# Fitting a nanobody to a bacterial nucleotidyltransferase domain

A binder at this site faces a mixed surface. A helix lies beside a strand and the two ends of the chain, placing valine, isoleucine and leucine close to asparagine, glutamate and lysine. Covering nonpolar side chains is generally favorable, but taking water away from polar groups has a cost unless they find new partners.

The target is a bacterial nucleotidyltransferase domain-containing protein: MKDTGLSVATINILVEAFSKYPEIDDVILYGSRAKGNYTSRSDIDLVVKGIISRHIISKILLDLDDSDILYSVDLQSYNDLKNQELIDHIDRVGIVLYKK

The binder is a nanobody (VHH), starting from this sequence: QVQLQESGGGLVQAGGSLRLSCAASGNTSNILTMGWYRQAPGKEREFVASIFLGGLTFYADSVKGRFTISRDNAKNTVYLQMNSLKPEDTAVYYCAVASIAGVPRPSDFDYWGQGTQVTVSS

Co-folded model of the target and the binder:
């Protein structure tokens, strides 16, 4: 795995949350952790592919908030993205963390 | 570099059982998923089962209820318990590892073992 600064324990928390939702096809890490220029304060920037409602996003974030995760998680649906530069970034350098 | 060593293959009668093992060695710190694939002659390699570091498991429909995947993280070893074997299970079984959770495609696996033959006679 590329150096993202995420521990196996952190990745395990994320994967357990995602595995509850069959609507999820892929989860992709982007931003500073995907580029390798993160700091100790950097968020975990995630995008989800699939047939994803806002309610599912909210439930995942609630599950993560109840977990031992130490970072802020930014979670968006790929289909809701409007910024083409962000879409291009994700498509080129995103790191896939989870596939159904 | 990661090296994968499968063992436990062989010849068994239909209805019998085998247990496959695969030990990973080398630079194993980035292994998240360990999995088993199989390939019968003239066919494409097909997914059998995978297990994530945290214990989540995934199975092909054709093996559900008969095969059980497990892992020992301290030994970096994955196991496949194969029960109620059928002639259709005859294949070379490959161990593979990846840094992606879930059911990675074959192209998503970073390292593969050499394979171990499983032959199920009628």
């Amino acid at each position: 795995m590329k150096d993202t600064g995420l521990s196996v324990a952190t990745i395990n928390i994320l994967v357990e949350a995602f595995s509850k939702y069959p609507e999820i096809d892929d989860v992709i890490l982007y931003g500073s952790r995907a580029k390798g220029n993160y700091t100790s304060r950097s968020d975990i920037d995630l995008v989800v592919k699939g047939i994803i409602s806002r309610h599912i996003i909210s439930k995942i974030l609630l599950d993560l908030d109840d977990s031992d995760i130490l970072y802020s998680v930014d979670l968006q649906s790929y289909n809701d993205l409007k910024n083409q530069e962000l879409i291009d970034h994700i498509d080129r350098v995103g790191i896939v963390l989870y596939k159904k | 570099q990661v090296q994968l060593q499968e063992s436990g293959g062989g010849l068994v009668q239909a209805g019998g059982s085998l247990r496959l093992s695969c030990a990973a060695s080398g630079n194993t710190s980035n292994i998240l998923t360990m999995g088993w694939y199989r390939q019968a002659p003239g066919k494409e390699r097909e997914f059998v089962a995978s297990i994530f570091l945290g214990g989540l498991t995934f199975y092909a429909d054709s093996v559900k209820g008969r095969f059980t995947i497990s892992r020992d993280n301290a030994k970096n070893t994955v196991y496949l318990q194969m029960n109620s074997l059928k002639p259709e299970d005859t294949a070379v079984y490959y161990c593979a590892v990846a840094s992606i959770a879930g059911v990675p495609r074959p192209s998503d696996f970073d390292y593969w073992g050499q394979g171990t033959q499983v032959t199920v006679s009628s």

The structures here are models, so every effect on binding is a prediction and none is a measurement. Numbering runs sequentially along each chain, without an antibody numbering scheme. Each design is made from, and compared with, the best so far, called the parent sequence. All substitutions are in the nanobody's binding loops, CDR1, CDR2 and CDR3.

## The binding loops and the target surface

The first design combines N30S in CDR1, F58N in CDR2 and G102F in CDR3, and it comes out behind in the prediction. It moves an aromatic ring from one loop to another, but neither it nor the starting nanobody is placed reliably on the target, so contacts cannot explain the difference.

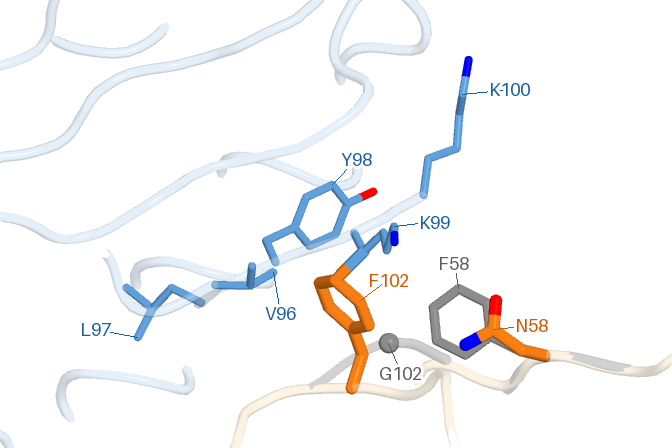
G102F and F58N near target V96 to K100, with the old binder laid onto the new pose; in close-ups, old side chains are gray, new ones orange and target residues blue. In every panel, a dashed line is a polar contact in that particular model; some don't hold up in repeat predictions, and the text doesn't count them.

With N30S in CDR1, L53Y in CDR2 and S99W in CDR3, predicted binding is stronger. A defined pose now appears: binder S30 rests against target M1, Y53 against the helix residue V8, and W99 against K2, T4, I11, I95 and L97. The larger aromatic side chains plausibly cover nonpolar surface, although the three substitutions cannot be credited separately. This design becomes the parent sequence.

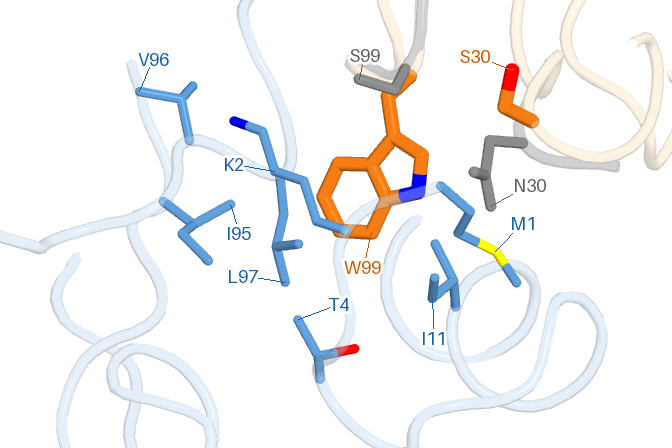
S99W and N30S with target M1, K2, T4, I11, I95 and L97.

## CDR3 at the strand, CDR2 at the helix

P104L in CDR3 gives a predicted loss. The proline only grazes target K99, yet with leucine the pose becomes uncertain. Proline restricts the backbone, so its contribution in this parent sequence may be to loop shape.

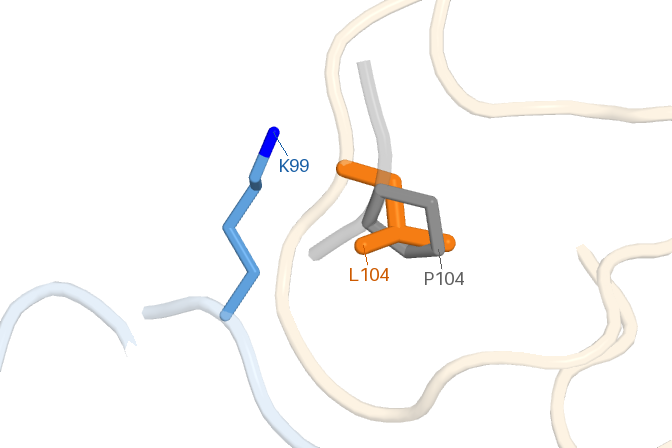
P104L beside target K99.

S30Q in CDR1, L56V in CDR2 and R105K in CDR3 together come out behind in the prediction. In the parent sequence, S30 meets target M1, L56 lies against V15, and R105 brushes K99 and K100. The new design has no dependable pose. A shorter valine might fail to reach the helix, but any of the three could be responsible.

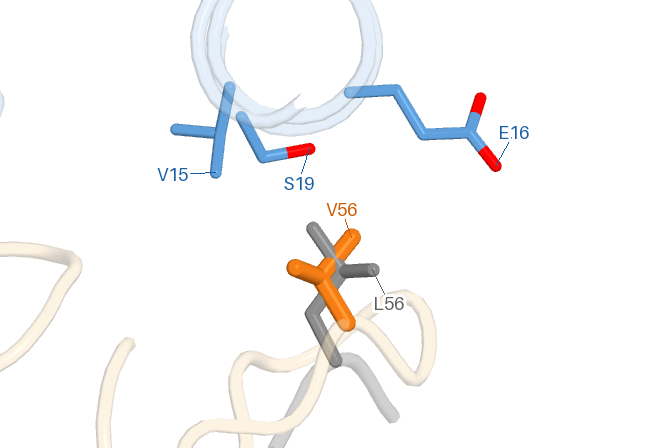
L56V near target V15, E16 and S19.

For A101G in CDR3, predicted binding is weaker. The alanine touches target V15, while its backbone hydrogen-bonds to the backbone of L97 and K99 in the strand. Glycine removes the methyl group and adds flexibility, either of which could explain why the model no longer settles on a placement.

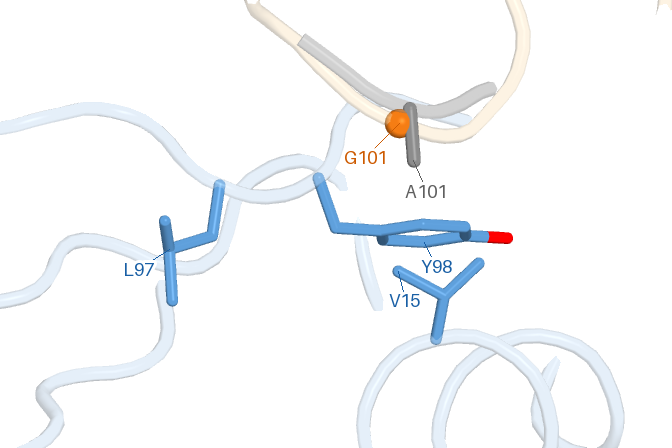
A101G with target V15, L97 and Y98.

A101D, at the same position, brings a large predicted loss, again without a reliable pose. Aspartate would put a charge where the methyl group meets target V15, next to the paired backbones. Shedding water in such a confined, nonpolar spot is probably costly.

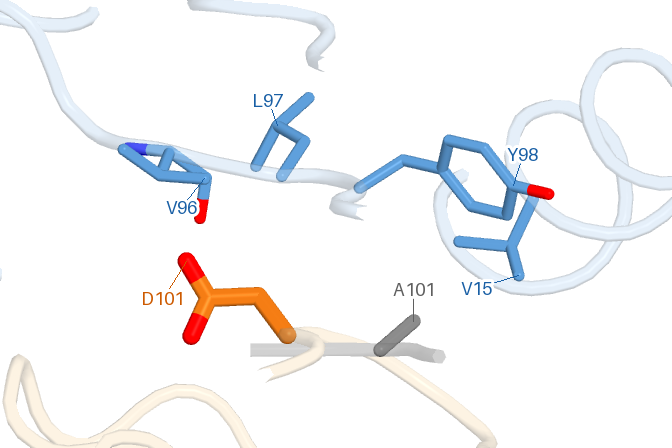
A101D with target V15, V96, L97 and Y98.

A design with Y53I and L56F in CDR2 and W99T in CDR3 falls far behind in the prediction, and its placement is uncertain. It gives up the tyrosine against target V8 and the tryptophan that reaches I11, I95 and L97, while adding bulk beside V15. The smaller isoleucine and threonine probably cannot cover the same surface, though their effects are not separated.

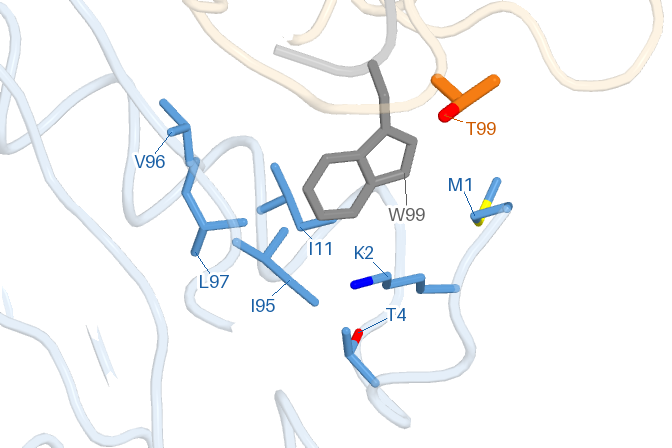
W99T among target M1, K2, T4, I11, I95 and L97.

Combining F52L, Y53T and F58I, all in CDR2, makes predicted binding much weaker. In the parent sequence, F52 covers target I11, N12 and V15, Y53 meets V8, and F58 leans on Y98. With all three rings replaced by smaller side chains, no clear pose remains, which suggests that their combined surface matters.

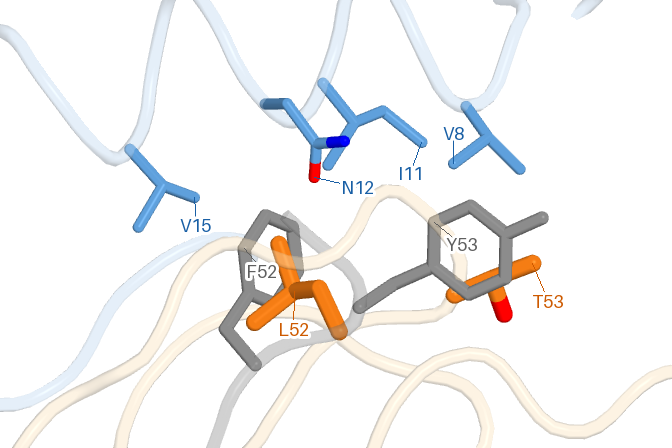
F52L and Y53T facing target V8, I11, N12 and V15.

L56N in CDR2, together with A101G and P104L in CDR3, produces a large predicted gain. Position 56 shifts from target V15 to E16, a reasonable neighbor for a polar amide. G101 loses the V15 contact but keeps the backbone hydrogen bonds to L97 and K99, and L104 grazes K99 as proline did. Elsewhere, binder L32 gains N12 and V15, and Y53 gains A9, while F52 leaves I11 and N12, and W99 leaves K2.

A101G and P104L are each predicted losses alone, so their effects evidently depend on context, perhaps because the loops settle differently against the helix. L56N is never tried alone and cannot take sole credit. All three carry forward in the new parent sequence.

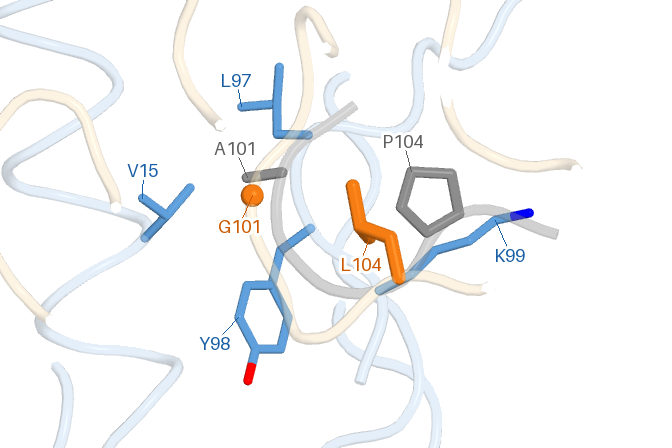
A101G and P104L with target V15, L97, Y98 and K99.

G55K and N56Y in CDR2, with I100Y in CDR3, come out far behind in the prediction. Before the change, G55 and N56 sit by target E16, and I100 lies along V96, L97 and K99. A lysine near glutamate might seem attractive, but all three substitutions add bulk, and crowding could explain the lack of a defined pose.

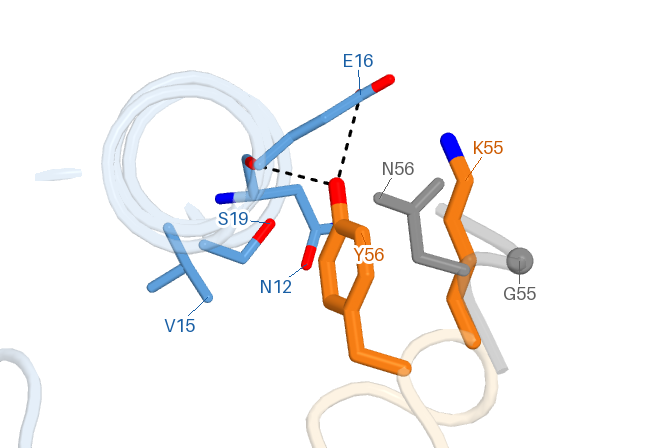
N56Y and G55K near target N12, V15, E16 and S19.

## CDR3 and the target's C-terminal lysines

V103P in CDR3 is a predicted gain. Valine only skims target K99 and K100, whereas proline sits firmly against K100. Its ring may both steady the loop and offer a nonpolar surface to the lysine's hydrocarbon portion. P103 joins the parent sequence.

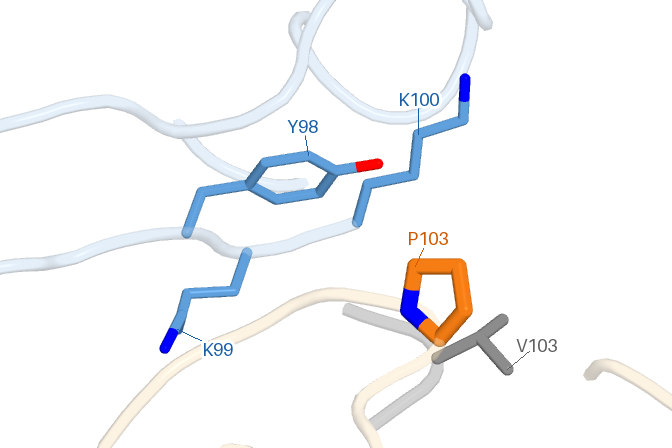
V103P beside target Y98, K99 and K100.

F109Y, further along CDR3, comes out ahead in the prediction and is also kept. Neither ring makes a lasting contact with the target, so the interface does not explain the result. The added hydroxyl may act within the nanobody.

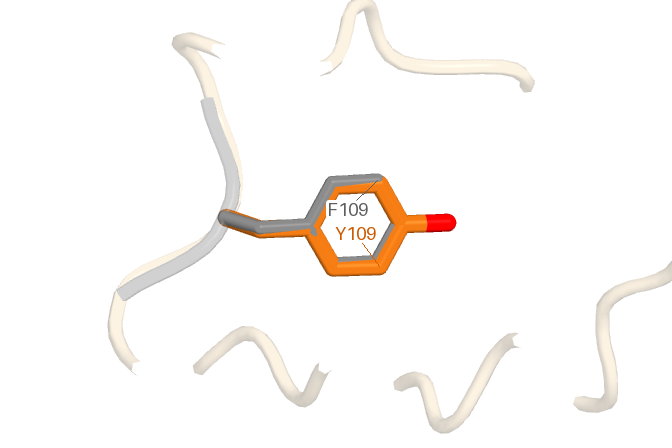
F109Y, with no target residue close enough to be drawn.

With L104D in CDR3, predicted binding is much weaker. Leucine by now rests against target K99; aspartate loses that contact and only brushes K100, while binder F58 gains a contact with S19. No salt bridge appears for the new acid. Nearby lysines therefore do not guarantee a benefit from negative charge, and in this loop the nonpolar contact seems more useful.

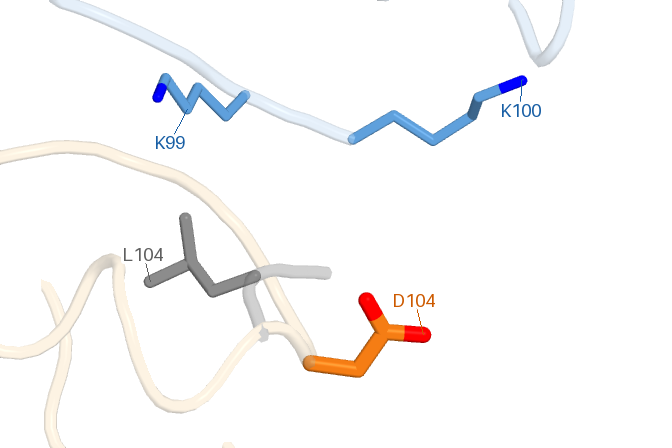
L104D near target K99 and K100.

## The helix face and the strand beside it

L32D in CDR1, Y53V in CDR2 and L104Y in CDR3 add up to a large predicted loss, leaving the pose unresolved. In the parent sequence, L32 covers target V8, I11, N12 and V15, Y53 covers V8, A9 and N12, and L104 meets K99. A charge on the largely nonpolar helix patch is a likely problem, but the other substitutions may contribute.

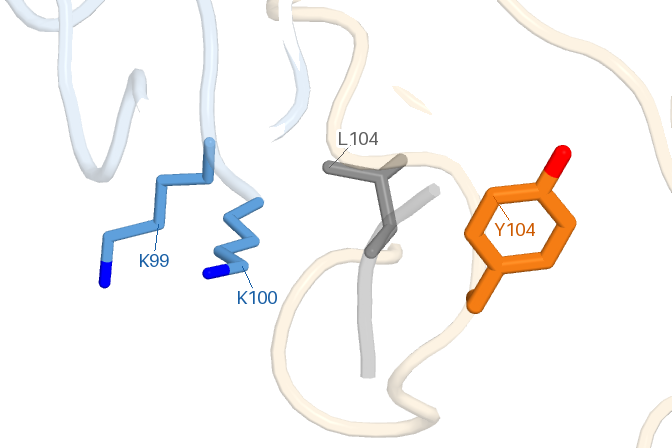
L104Y near target K99 and K100, with the variant laid onto the earlier design's pose.

Y53T alone, in CDR2, falls far behind in the prediction and cannot be placed with confidence. This isolates position 53. Tyrosine spreads across target V8, A9 and N12, and the short threonine probably cannot span that stretch of helix.

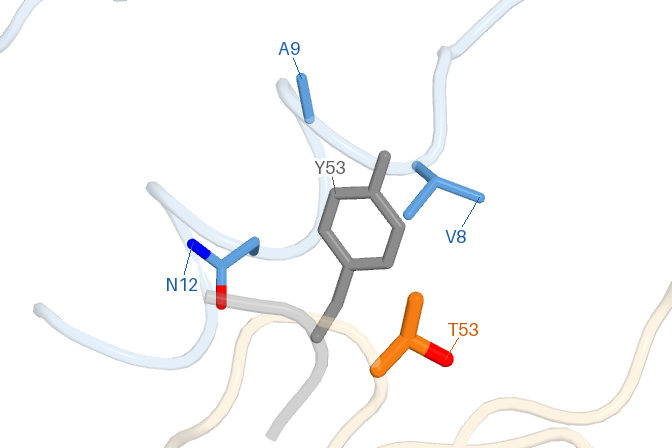
Y53T facing target V8, A9 and N12.

For F58W in CDR2 with I100N and G101A in CDR3, predicted binding is much weaker and the pose is lost. F58 has only a glancing contact with target S19, whereas I100 lies along V96, L97 and K99, and G101 pairs with the strand backbone. Asparagine would be a poor nonpolar partner there. Alanine suits an earlier parent sequence, so this result cannot show that position 101 requires glycine.

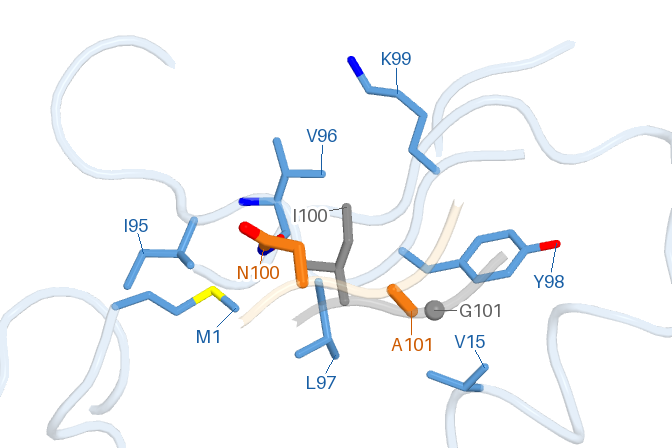
I100N and G101A near target V15 and the strand around V96 to K99.

D108G in CDR3 comes out behind in the prediction. The aspartate lies against target K99 and forms a salt bridge with it. Glycine makes no steady contact, and binder I100 also loses touch with K99. Unlike the acid tried at 104, this one appears positioned to pair with the lysine and may hold it against the loop.

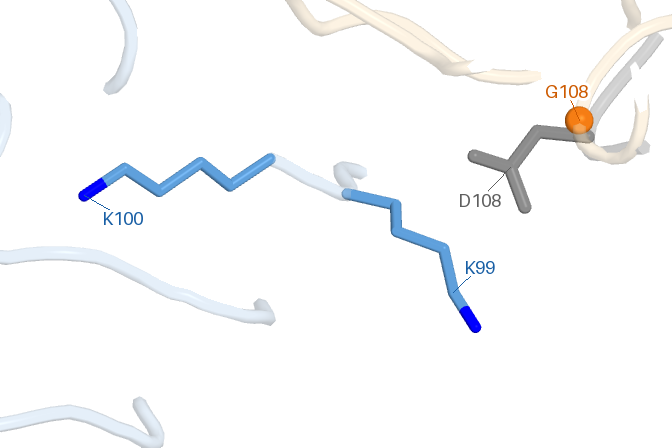
D108G near target K99 and K100.

S29P in CDR1, Y53R in CDR2 and L104V in CDR3 give a large predicted loss, with no trustworthy placement. The original residues respectively graze target V8, cover V8, A9 and N12, and rest against K99. Arginine offers length but brings charge to a mostly nonpolar patch. Proline may also distort CDR1 and valine shortens the reach toward K99, so the cause remains open.

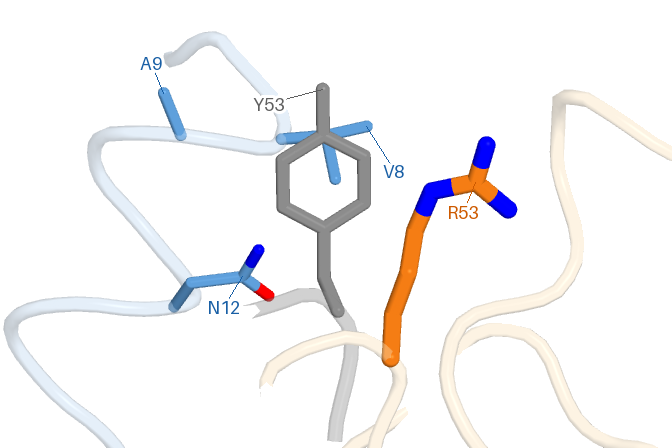
Y53R facing target V8, A9 and N12.

## What this target asks of a binder

The best design overall is the parent sequence as it stands after F109Y. It carries N30S, L53Y, L56N, S99W, A101G, V103P, P104L and F109Y, has a confidently modeled interface, and is far ahead of the start in the prediction.

Its sequence is: QVQLQESGGGLVQAGGSLRLSCAASGNTSSILTMGWYRQAPGKEREFVASIFYGGNTFYADSVKGRFTISRDNAKNTVYLQMNSLKPEDTAVYYCAVAWIGGPLRPSDYDYWGQGTQVTVSS

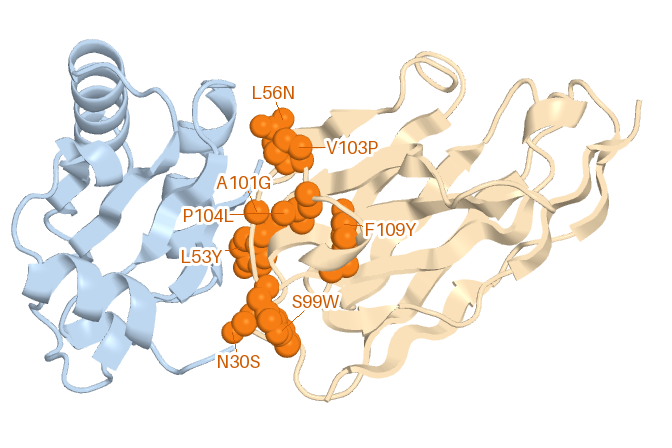
The whole final complex, with the target pale blue, the binder pale orange and the side chains that differ from the start as orange spheres.

On the helix, the predictions favor broad nonpolar and aromatic coverage. Binder L32 covers target V8, I11, N12 and V15, F52 meets V15 and S19, and Y53 spans V8, A9 and N12, while the G54 backbone hydrogen-bonds to N12. The evidence for a large ring is most direct at 53. Binder W99 ends up against target M1, though its individual contribution is untested.

Along the strand and C-terminus, the predictions favor a nonpolar side chain at 100 against target V96, L97 and K99, and a small, uncharged residue at 101 whose backbone pairs with L97 and K99. They also favor proline at 103 against K100, leucine at 104 against K99, and aspartate at 108 for the salt bridge to K99. Tyrosine is preferred at 109 for reasons the contacts do not reveal.

The models argue against shrinking Y53, removing the acid at 108, or placing aspartate at 101 or 104. With less certainty, they also discourage charge at 32, polar residues at 100 and added bulk at 55 and 56. The preferences at 101 and 104 shift with the surrounding sequence, so these positions are best judged together with the rest of the loops.